# Side-chain swaps in a minibinder against a Pseudoalteromonas tunicata orphan protein

The target was an orphan protein from Pseudoalteromonas tunicata, or possibly one domain of it.

Target sequence: MKKTDKKMNTAVIKQLNALCDELTFTLTGFRYVSHTLEAKSTQYAITVLLYFDTPENKDAAQLKKGEIVALIQSLLLPTGLTVNEKEIKWLIE

Starting minibinder: MSEEEREEVLERLRREAVELTKEIYRLYEEEGSEVEEIGVRLNPRNRFIRFWVTSVRDGELYFRYYFYDLDSGKLKRAN

Predicted structure:
Amino acid sequence: MKKTDKKMNTAVIKQLNALCDELTFTLTGFRYVSHTLEAKSTQYAITVLLYFDTPENKDAAQLKKGEIVALIQSLLLPTGLTVNEKEIKWLIE
Amino acid sequence: MSEEEREEVLERLRREAVELTKEIYRLYEEEGSEVEEIGVRLNPRNRFIRFWVTSVRDGELYFRYYFYDLDSGKLKRAN
Repeated sequence: MKKTDKKMNTAVIKQLNALCDELTFTLTGFRYVSHTLEAKSTQYAITVLLYFDTPENKDAAQLKKGEIVALIQSLLLPTGLTVNEKEIKWLIE
Repeated sequence: MSEEEREEVLERLRREAVELTKEIYRLYEEEGSEVEEIGVRLNPRNRFIRFWVTSVRDGELYFRYYFYDLDSGKLKRAN
């Protein structure tokens, strides 16, 4: 990643720290969040990775997908990145 | 979790974060990378440490997440 991409990546990390704190509190079995960031010609493509301890807890969290996507969108709004359902991956640690 | 339990876990996480930061520097040195920044966030509720590391190798910046689980004692890369 280029040095100019570092500023965007740092902004994302800040917002995902807040996301991690919130999901830790509200979701049984949530472990942590990570991301990848790809620079394209005039914009960035982000993937948000949500990790759970078990498939059962992951599936239970996915019943709240709409609320979780809305939370992620709200937290990442200051970065200017667009995050929809397709940019979010639901994984087992 | 009582406030006392939370403070005890938090203190344990702080001690681990200091040692793990040193270990992260060693890992990057061994691969020939220069660490530019290590960020740390402690999560006493889930008994975790979140690290994010930026590094330089061959003039390029790299970014990695690491998570440390206090119960298992394992440090895992997460991207």

Every structure here was computed, and every verdict on binding is a prediction drawn from a modeled interface rather than a measurement.

## Y65S

We begin with Y65S, which was predicted to be very harmful. On the binder's third strand, Y65 had packed against target S34 and H35 and hydrogen-bonded to H35. Serine kept a hydroxyl but only grazed those residues. Binder R50 also lost its hydrogen bond to target N17, and binder F63 came away from target I13 and H35. In this setting, the ring seemed to support its neighbors as well as itself. The starting design remained the parent sequence.

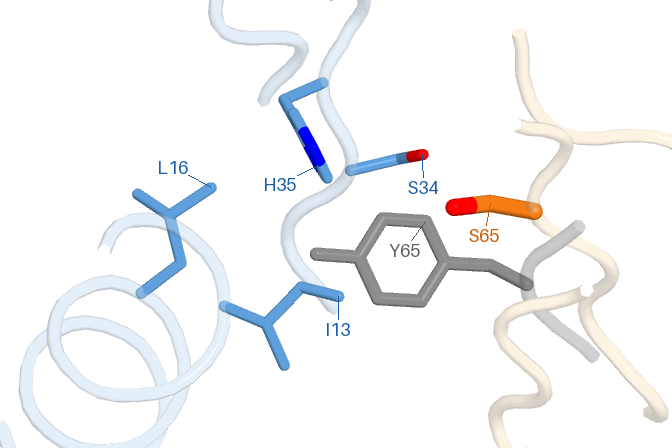
Y65S is shown near target I13, L16, S34 and H35, with the old side chain in gray, the new one in orange and the target's residues in blue. Each close-up shows one of several predicted models, with close polar atoms joined by dashes; some don't hold up in repeat predictions, and the text doesn't count them.

## E37D/F67T/A78Q

This triple variant ranked far lower than the parent sequence and was dropped. Beforehand, binder E37 on the first strand had just brushed target K6, and F67 on the third strand had rested on target Y32. A78, in the terminal loop, had also touched Y32, while its backbone hydrogen-bonded to target S34. The variant could not be placed reliably on the target, so we had no new contacts to read and no way to blame any one swap.

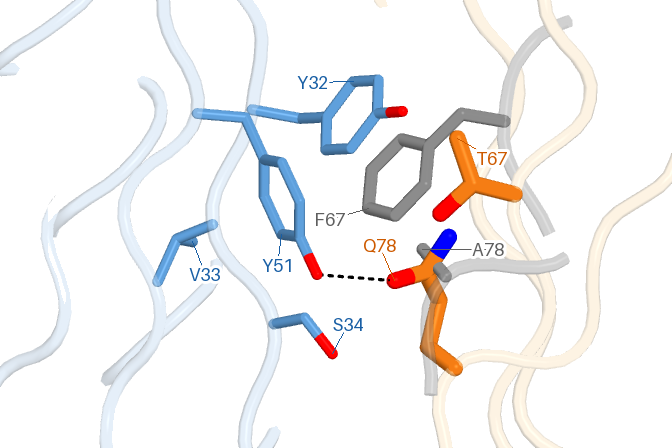
The F67T and A78Q swaps appear with target Y32, V33, S34 and Y51.

## F67V

F67V gave a better predicted binder. Valine packed against target Y32, as phenylalanine had, and new hydrogen bonds formed elsewhere: from binder N46 to the backbone of target R31, from the A78 backbone to target Y51, and from binder N79 to the backbone of target H35. Valine is compact and well suited to a strand, so it may have let the binder settle closer while keeping a nonpolar contact. This variant became the parent sequence.

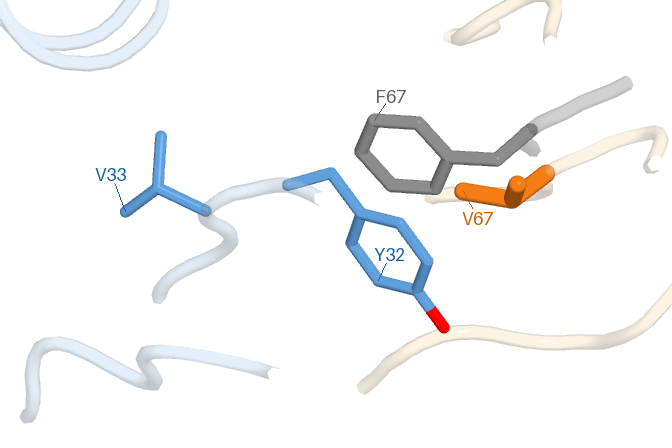
Position 67 is shown for F67V, beside target Y32 and V33.

## R41H

Next came R41H, which was computed to be favorable. From the binder's first strand, R41 had packed on N17 and formed a salt bridge with D21, both on a target helix. Histidine kept the N17 contact, hydrogen-bonded to D21 and added packing against target C20.

Elsewhere, binder E37 gained a salt bridge with target K6 and binder F48 reached C20, although A78 lost some contact, including its bond to target Y51. A short polar ring apparently fitted this helix face better than a long charged chain. The swap was carried forward.

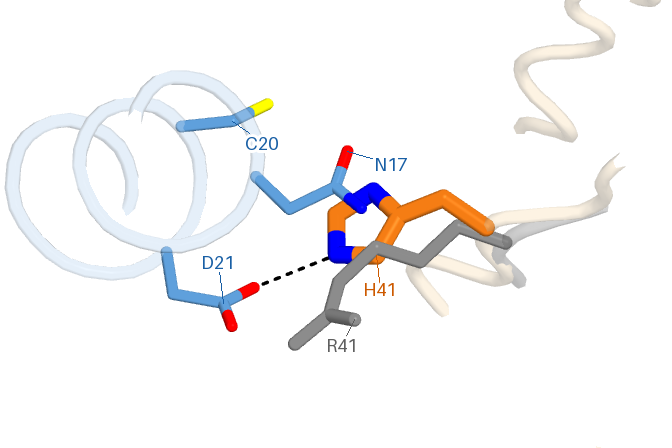
R41H is drawn against target N17, C20 and D21.

## F48L

With F48L, the design ranked higher. On the binder's second strand, F48 had touched target C20, R31 and Y32. Leucine kept the R31 and Y32 contacts and gave up C20, which binder R50 now packed against. One reading is that a smaller hydrophobic group covered the target strand adequately while leaving room for its neighbor. L48 joined V67 and H41 in the parent sequence.

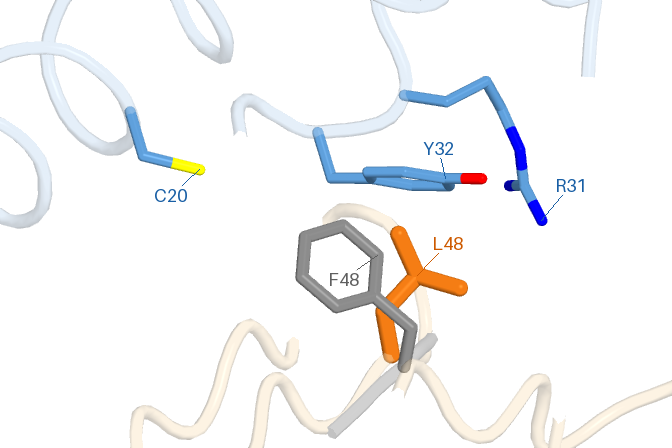
This view shows F48L with target C20, R31 and Y32.

## A78N

A78N was predicted to be harmful. Alanine in the binder's terminal loop had touched target Y32 and bonded through its backbone to target S34. Asparagine hydrogen-bonded to Y32, S34 and Y51 and packed on both tyrosines, which looked like a richer arrangement.

However, the backbone of binder N46 lost its bond to target R31, and binder R50 left target C20. The larger side chain may have nudged the binder out of position, and polar groups also pay a price for shedding water. Alanine stayed.

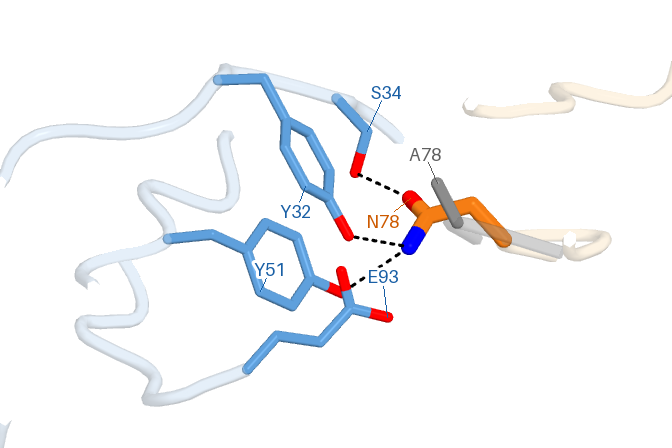
A78N is shown among target Y32, S34, Y51 and E93.

## N46D

N46D produced a much poorer predicted binder and was set aside. In the loop between the binder's first two strands, N46 had hydrogen-bonded to target T24 and to the backbone of target F30 and R31. Aspartate hardly made contact with any of them.

The two side chains are similar in shape, but asparagine can donate hydrogen bonds, whereas charged aspartate can only accept them. That difference probably undid the network. Binder R45 found the T24 backbone, but H41 lost its packing on target N17 and C20, and E37 lost its salt bridge with target K6.

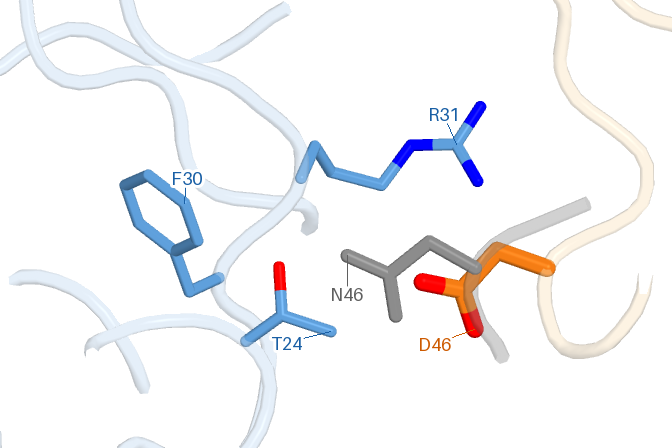
The N46D swap is pictured with target T24, F30 and R31.

## L48R

L48R was computed to be strongly unfavorable. Leucine had lain against target R31 and Y32. Arginine still packed on R31 and reached a salt bridge with target E93, but it left Y32 and put a positive charge beside that of R31. Binder D69 lost its salt bridge with R31, and the N46 backbone lost its bond to the same residue. The new ion pair apparently could not pay for that disruption, so the parent sequence kept its leucine.

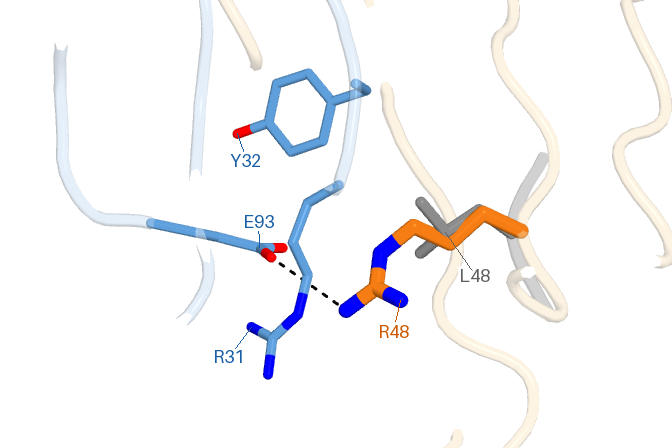
L48R appears alongside target R31, Y32 and E93.

## R50K

R50K was predicted to be harmless, though it brought no gain. On the binder's second strand, arginine had hydrogen-bonded to target N17 and the backbone of target V33, while packing on C20 and Y32. Lysine preserved the hydrogen bonds without the packing, suggesting that arginine's broad, flat tip was not essential. The parent sequence was unchanged.

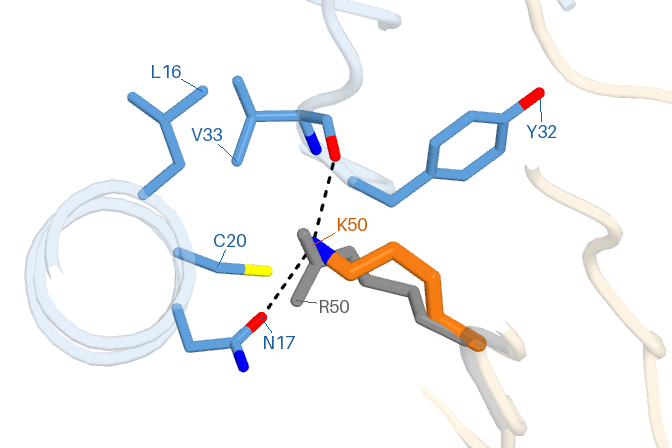
R50K is displayed with target L16, N17, C20, Y32 and V33.

## Y65R

The Y65R variant ranked far below the parent sequence. Tyrosine had covered target S34 and H35 and hydrogen-bonded to H35. Arginine packed on H35 and bonded to its backbone, but no longer covered S34. Binder F63 lost H35, as it had with serine here, and the N46 backbone let go of target R31. With these neighbors, a long flexible chain seemed a poor substitute for the ring, and Y65 was retained.

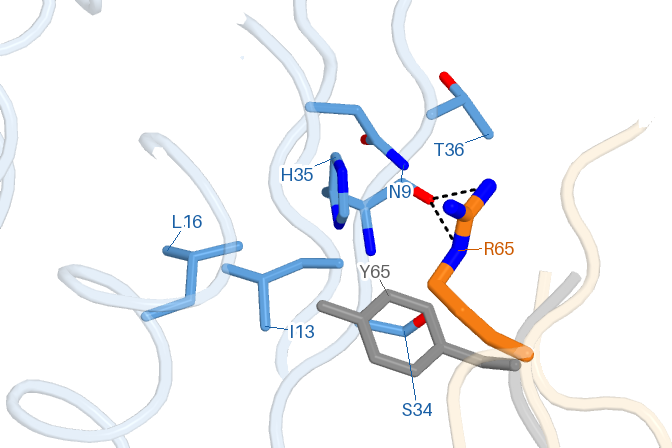
Y65R is seen with target N9, I13, L16, S34, H35 and T36.

## F63L

F63L left the ranking about where it was. On the binder's third strand, phenylalanine had packed against target N9, I13 and H35. Leucine held N9 and H35 but no longer reached I13. A medium-sized hydrophobic side chain appeared sufficient here, but it offered no advantage and was not adopted.

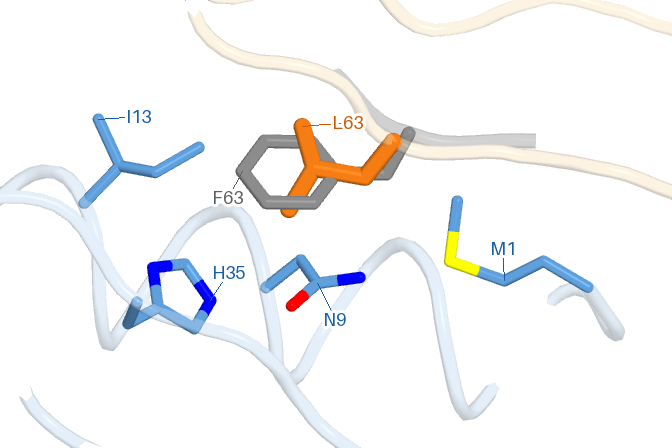
The close-up shows F63L near target M1, N9, I13 and H35.

## R50M/W52D/Y65S

Together, R50M/W52D/Y65S were predicted to be helpful. Methionine at binder position 50 kept the packing on target Y32, giving up C20 and the hydrogen bonds to N17 and V33. Along the same strand, W52 had covered target I13 and N17, while aspartate touched only I13. S65 made no lasting contact where tyrosine had engaged target S34 and H35.

The gains lay toward the target's N-terminus. Binder F63 moved from I13 and H35 onto D5 and K6, and binder L61 added packing on K2. Trimming three large side chains may have allowed a different fit, although the contacts do not fully explain the result and no single swap can take the credit.

Remember that Y65S alone had been predicted to be very harmful on the starting design, so its effect seemed to depend on its surroundings. All three swaps entered the parent sequence.

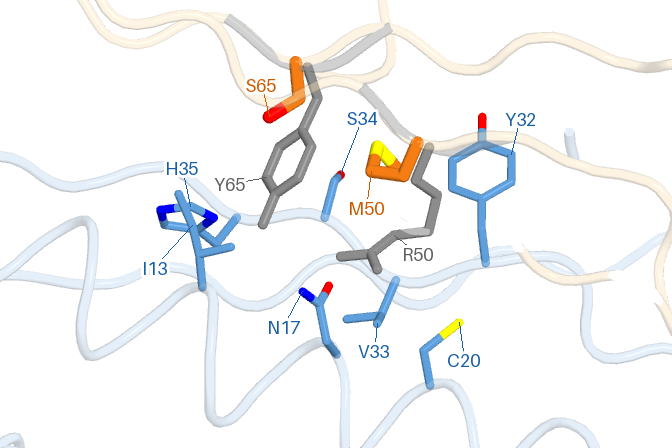
R50M and Y65S are shown with target I13, N17, C20, Y32, V33, S34 and H35.

## F63Y

F63Y was computed to be roughly neutral. Binder F63 now lay against target M1, D5, K6 and N9. Tyrosine kept M1 and N9 but traded the others for I13 and H35. Binder A78 picked up packing on target Y32, while binder E36, E60 and L61 lost contacts with target K6, M1 and K2, respectively. These exchanges may have roughly canceled, and phenylalanine remained.

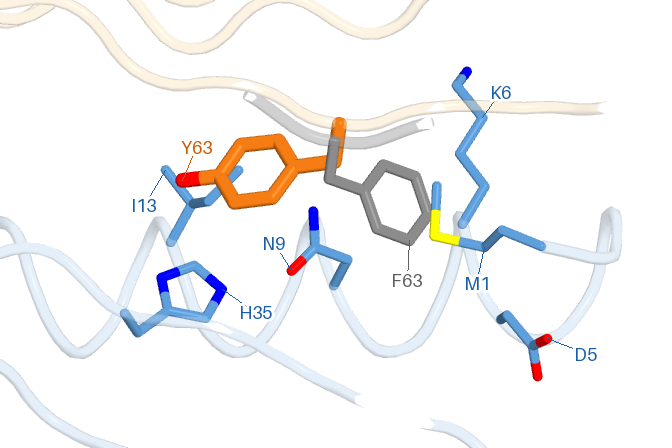
F63Y is drawn with target M1, D5, K6, N9, I13 and H35.

## A78Y

A78Y made for a far poorer predicted binder and was discarded. Tyrosine packed on target Y32, S34 and Y51, but the backbone hydrogen bond that alanine had made to S34 disappeared. Binder K76 also lost its packing and salt bridge with target E93. As with asparagine, extra side-chain contact did not help, plausibly because the bulk displaced the binder's tail.

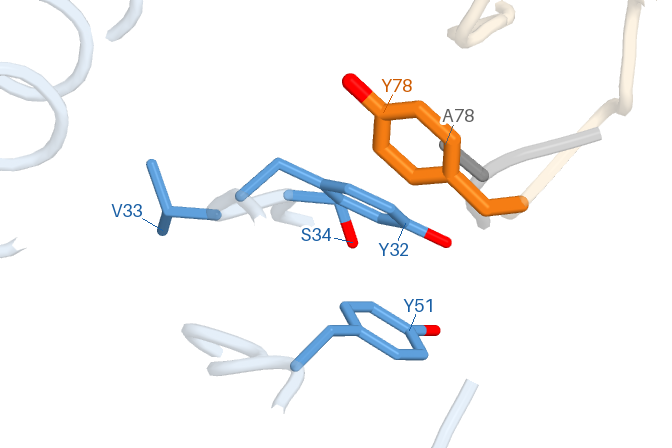
A78Y is pictured beside target Y32, V33, S34 and Y51.

## K76P

The K76P variant ranked about level with the parent sequence. On the binder's fourth strand, lysine had packed against target E93 and formed a salt bridge with it. Proline made no persistent contact, and the N46 backbone bond to target R31 also went missing.

The ion pair may have been worth little, or its loss may have been offset because the negatively charged binder D69 no longer sat near E93. Either way, those losses alone seemed unlikely to explain the fall with A78Y. K76 stayed.

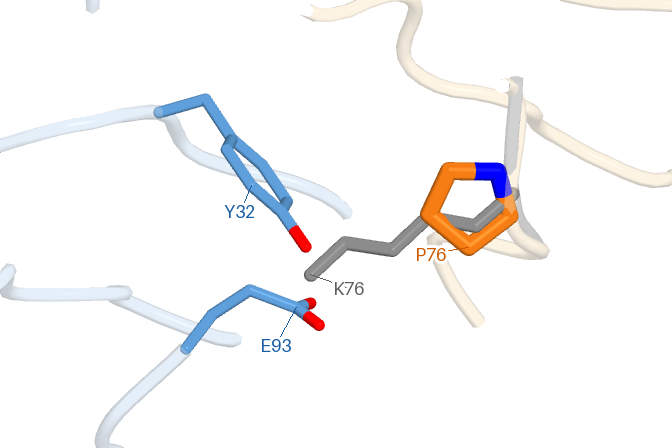
K76P is shown near target Y32 and E93.

## N46D, revisited

On the current parent sequence, N46D was again predicted to be harmful, though less severely than before. Aspartate retained the bond from its own backbone to target R31 but lost asparagine's side-chain bonds to target T24 and the F30 and R31 backbone. Binder K76 also stopped packing on target E93. A penalty in both backgrounds supported the idea that this site needed a hydrogen-bond donor. Asparagine was kept.

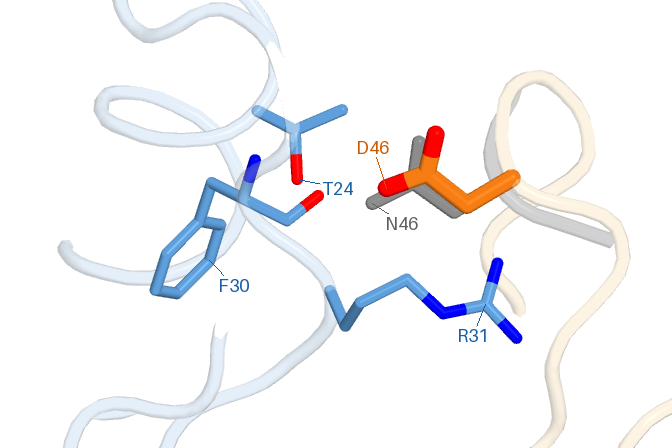
N46D is shown in this background with target T24, F30 and R31.

## E36K

For E36K, the prediction was essentially no change. On the binder's first strand, glutamate had packed against target K6 and formed a salt bridge with it, whereas lysine made no stable contact. A charge reversal might sound drastic, but lysine can swing out into water, and neighboring binder E37 still paired with K6. The swap was not carried forward.

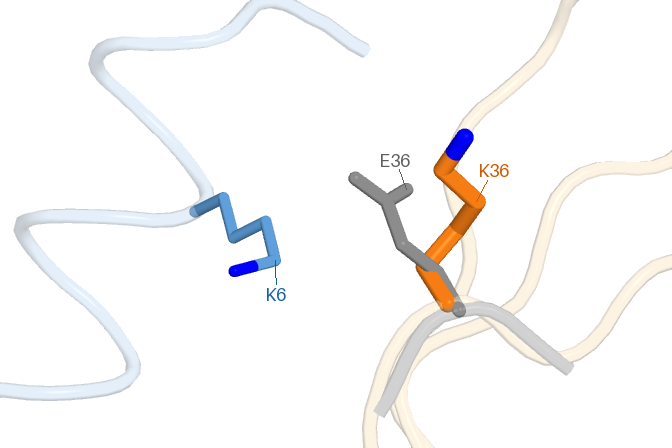
E36K appears opposite target K6.

## A78K

A78K ranked lower than the parent sequence. Lysine packed on target Y32 and S34 and hydrogen-bonded to the V33 backbone, but alanine's backbone bond to S34 was lost. Binder M50 shifted from target Y32 to C20, and the N46 backbone lost its bond to target R31. Once more, a larger residue here seemed to unsettle the surrounding fit, and alanine remained.

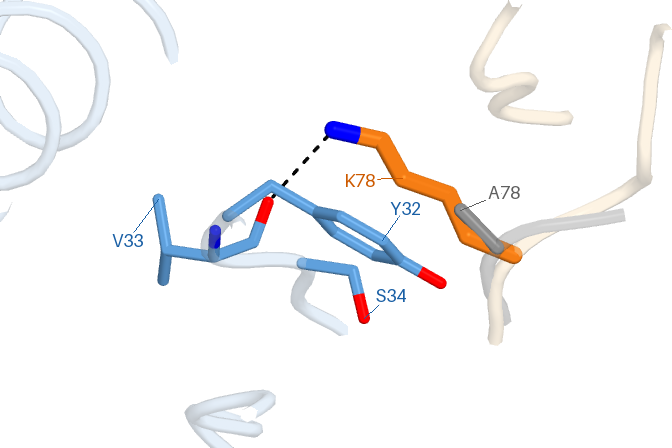
A78K is displayed against target Y32, V33 and S34.

## What this target wants from a binder

The best design overall carried R41H/F48L/R50M/W52D/Y65S/F67V. It ranked far higher than the starting design, with a confidently predicted interface.

Final minibinder: MSEEEREEVLERLRREAVELTKEIYRLYEEEGSEVEEIGVHLNPRNRLIMFDVTSVRDGELYFRSYVYDLDSGKLKRAN

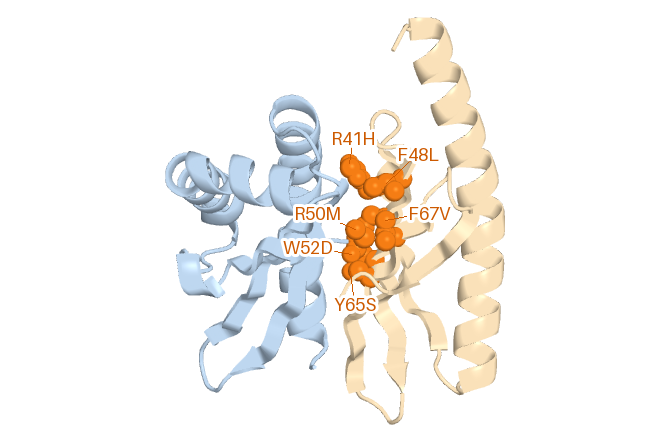
The whole final complex is shown with the target in pale blue, the binder in pale orange and the side chains that differ from the start as orange spheres.

The predictions favored a binder that met the target strand around R31 and Y32 with modest hydrophobic side chains: leucine at 48, valine at 67 and, as part of a combined swap, methionine at 50. On the neighboring target helix, they favored histidine at binder position 41, packing on N17 and C20 and bonding to D21. Asparagine at binder position 46 appeared to anchor the interface to target T24, F30 and R31.

Near the target's N-terminus, binder L61 paired its backbone with M1, and position 63 supplied packing, with phenylalanine tolerating a swap to leucine or tyrosine in the backgrounds tested. The salt bridges from binder E36 and K76 each seemed dispensable. At the binder's tail, the predictions preferred a small alanine at 78, with its backbone bonded to target S34.

They disfavored aspartate at binder position 46, a positive charge at 48 beside target R31, and every larger residue tried singly at 78, even when it added contacts. Replacing binder Y65 alone was also predicted to be costly, and serine there ranked well only in a later parent, alongside R50M/W52D.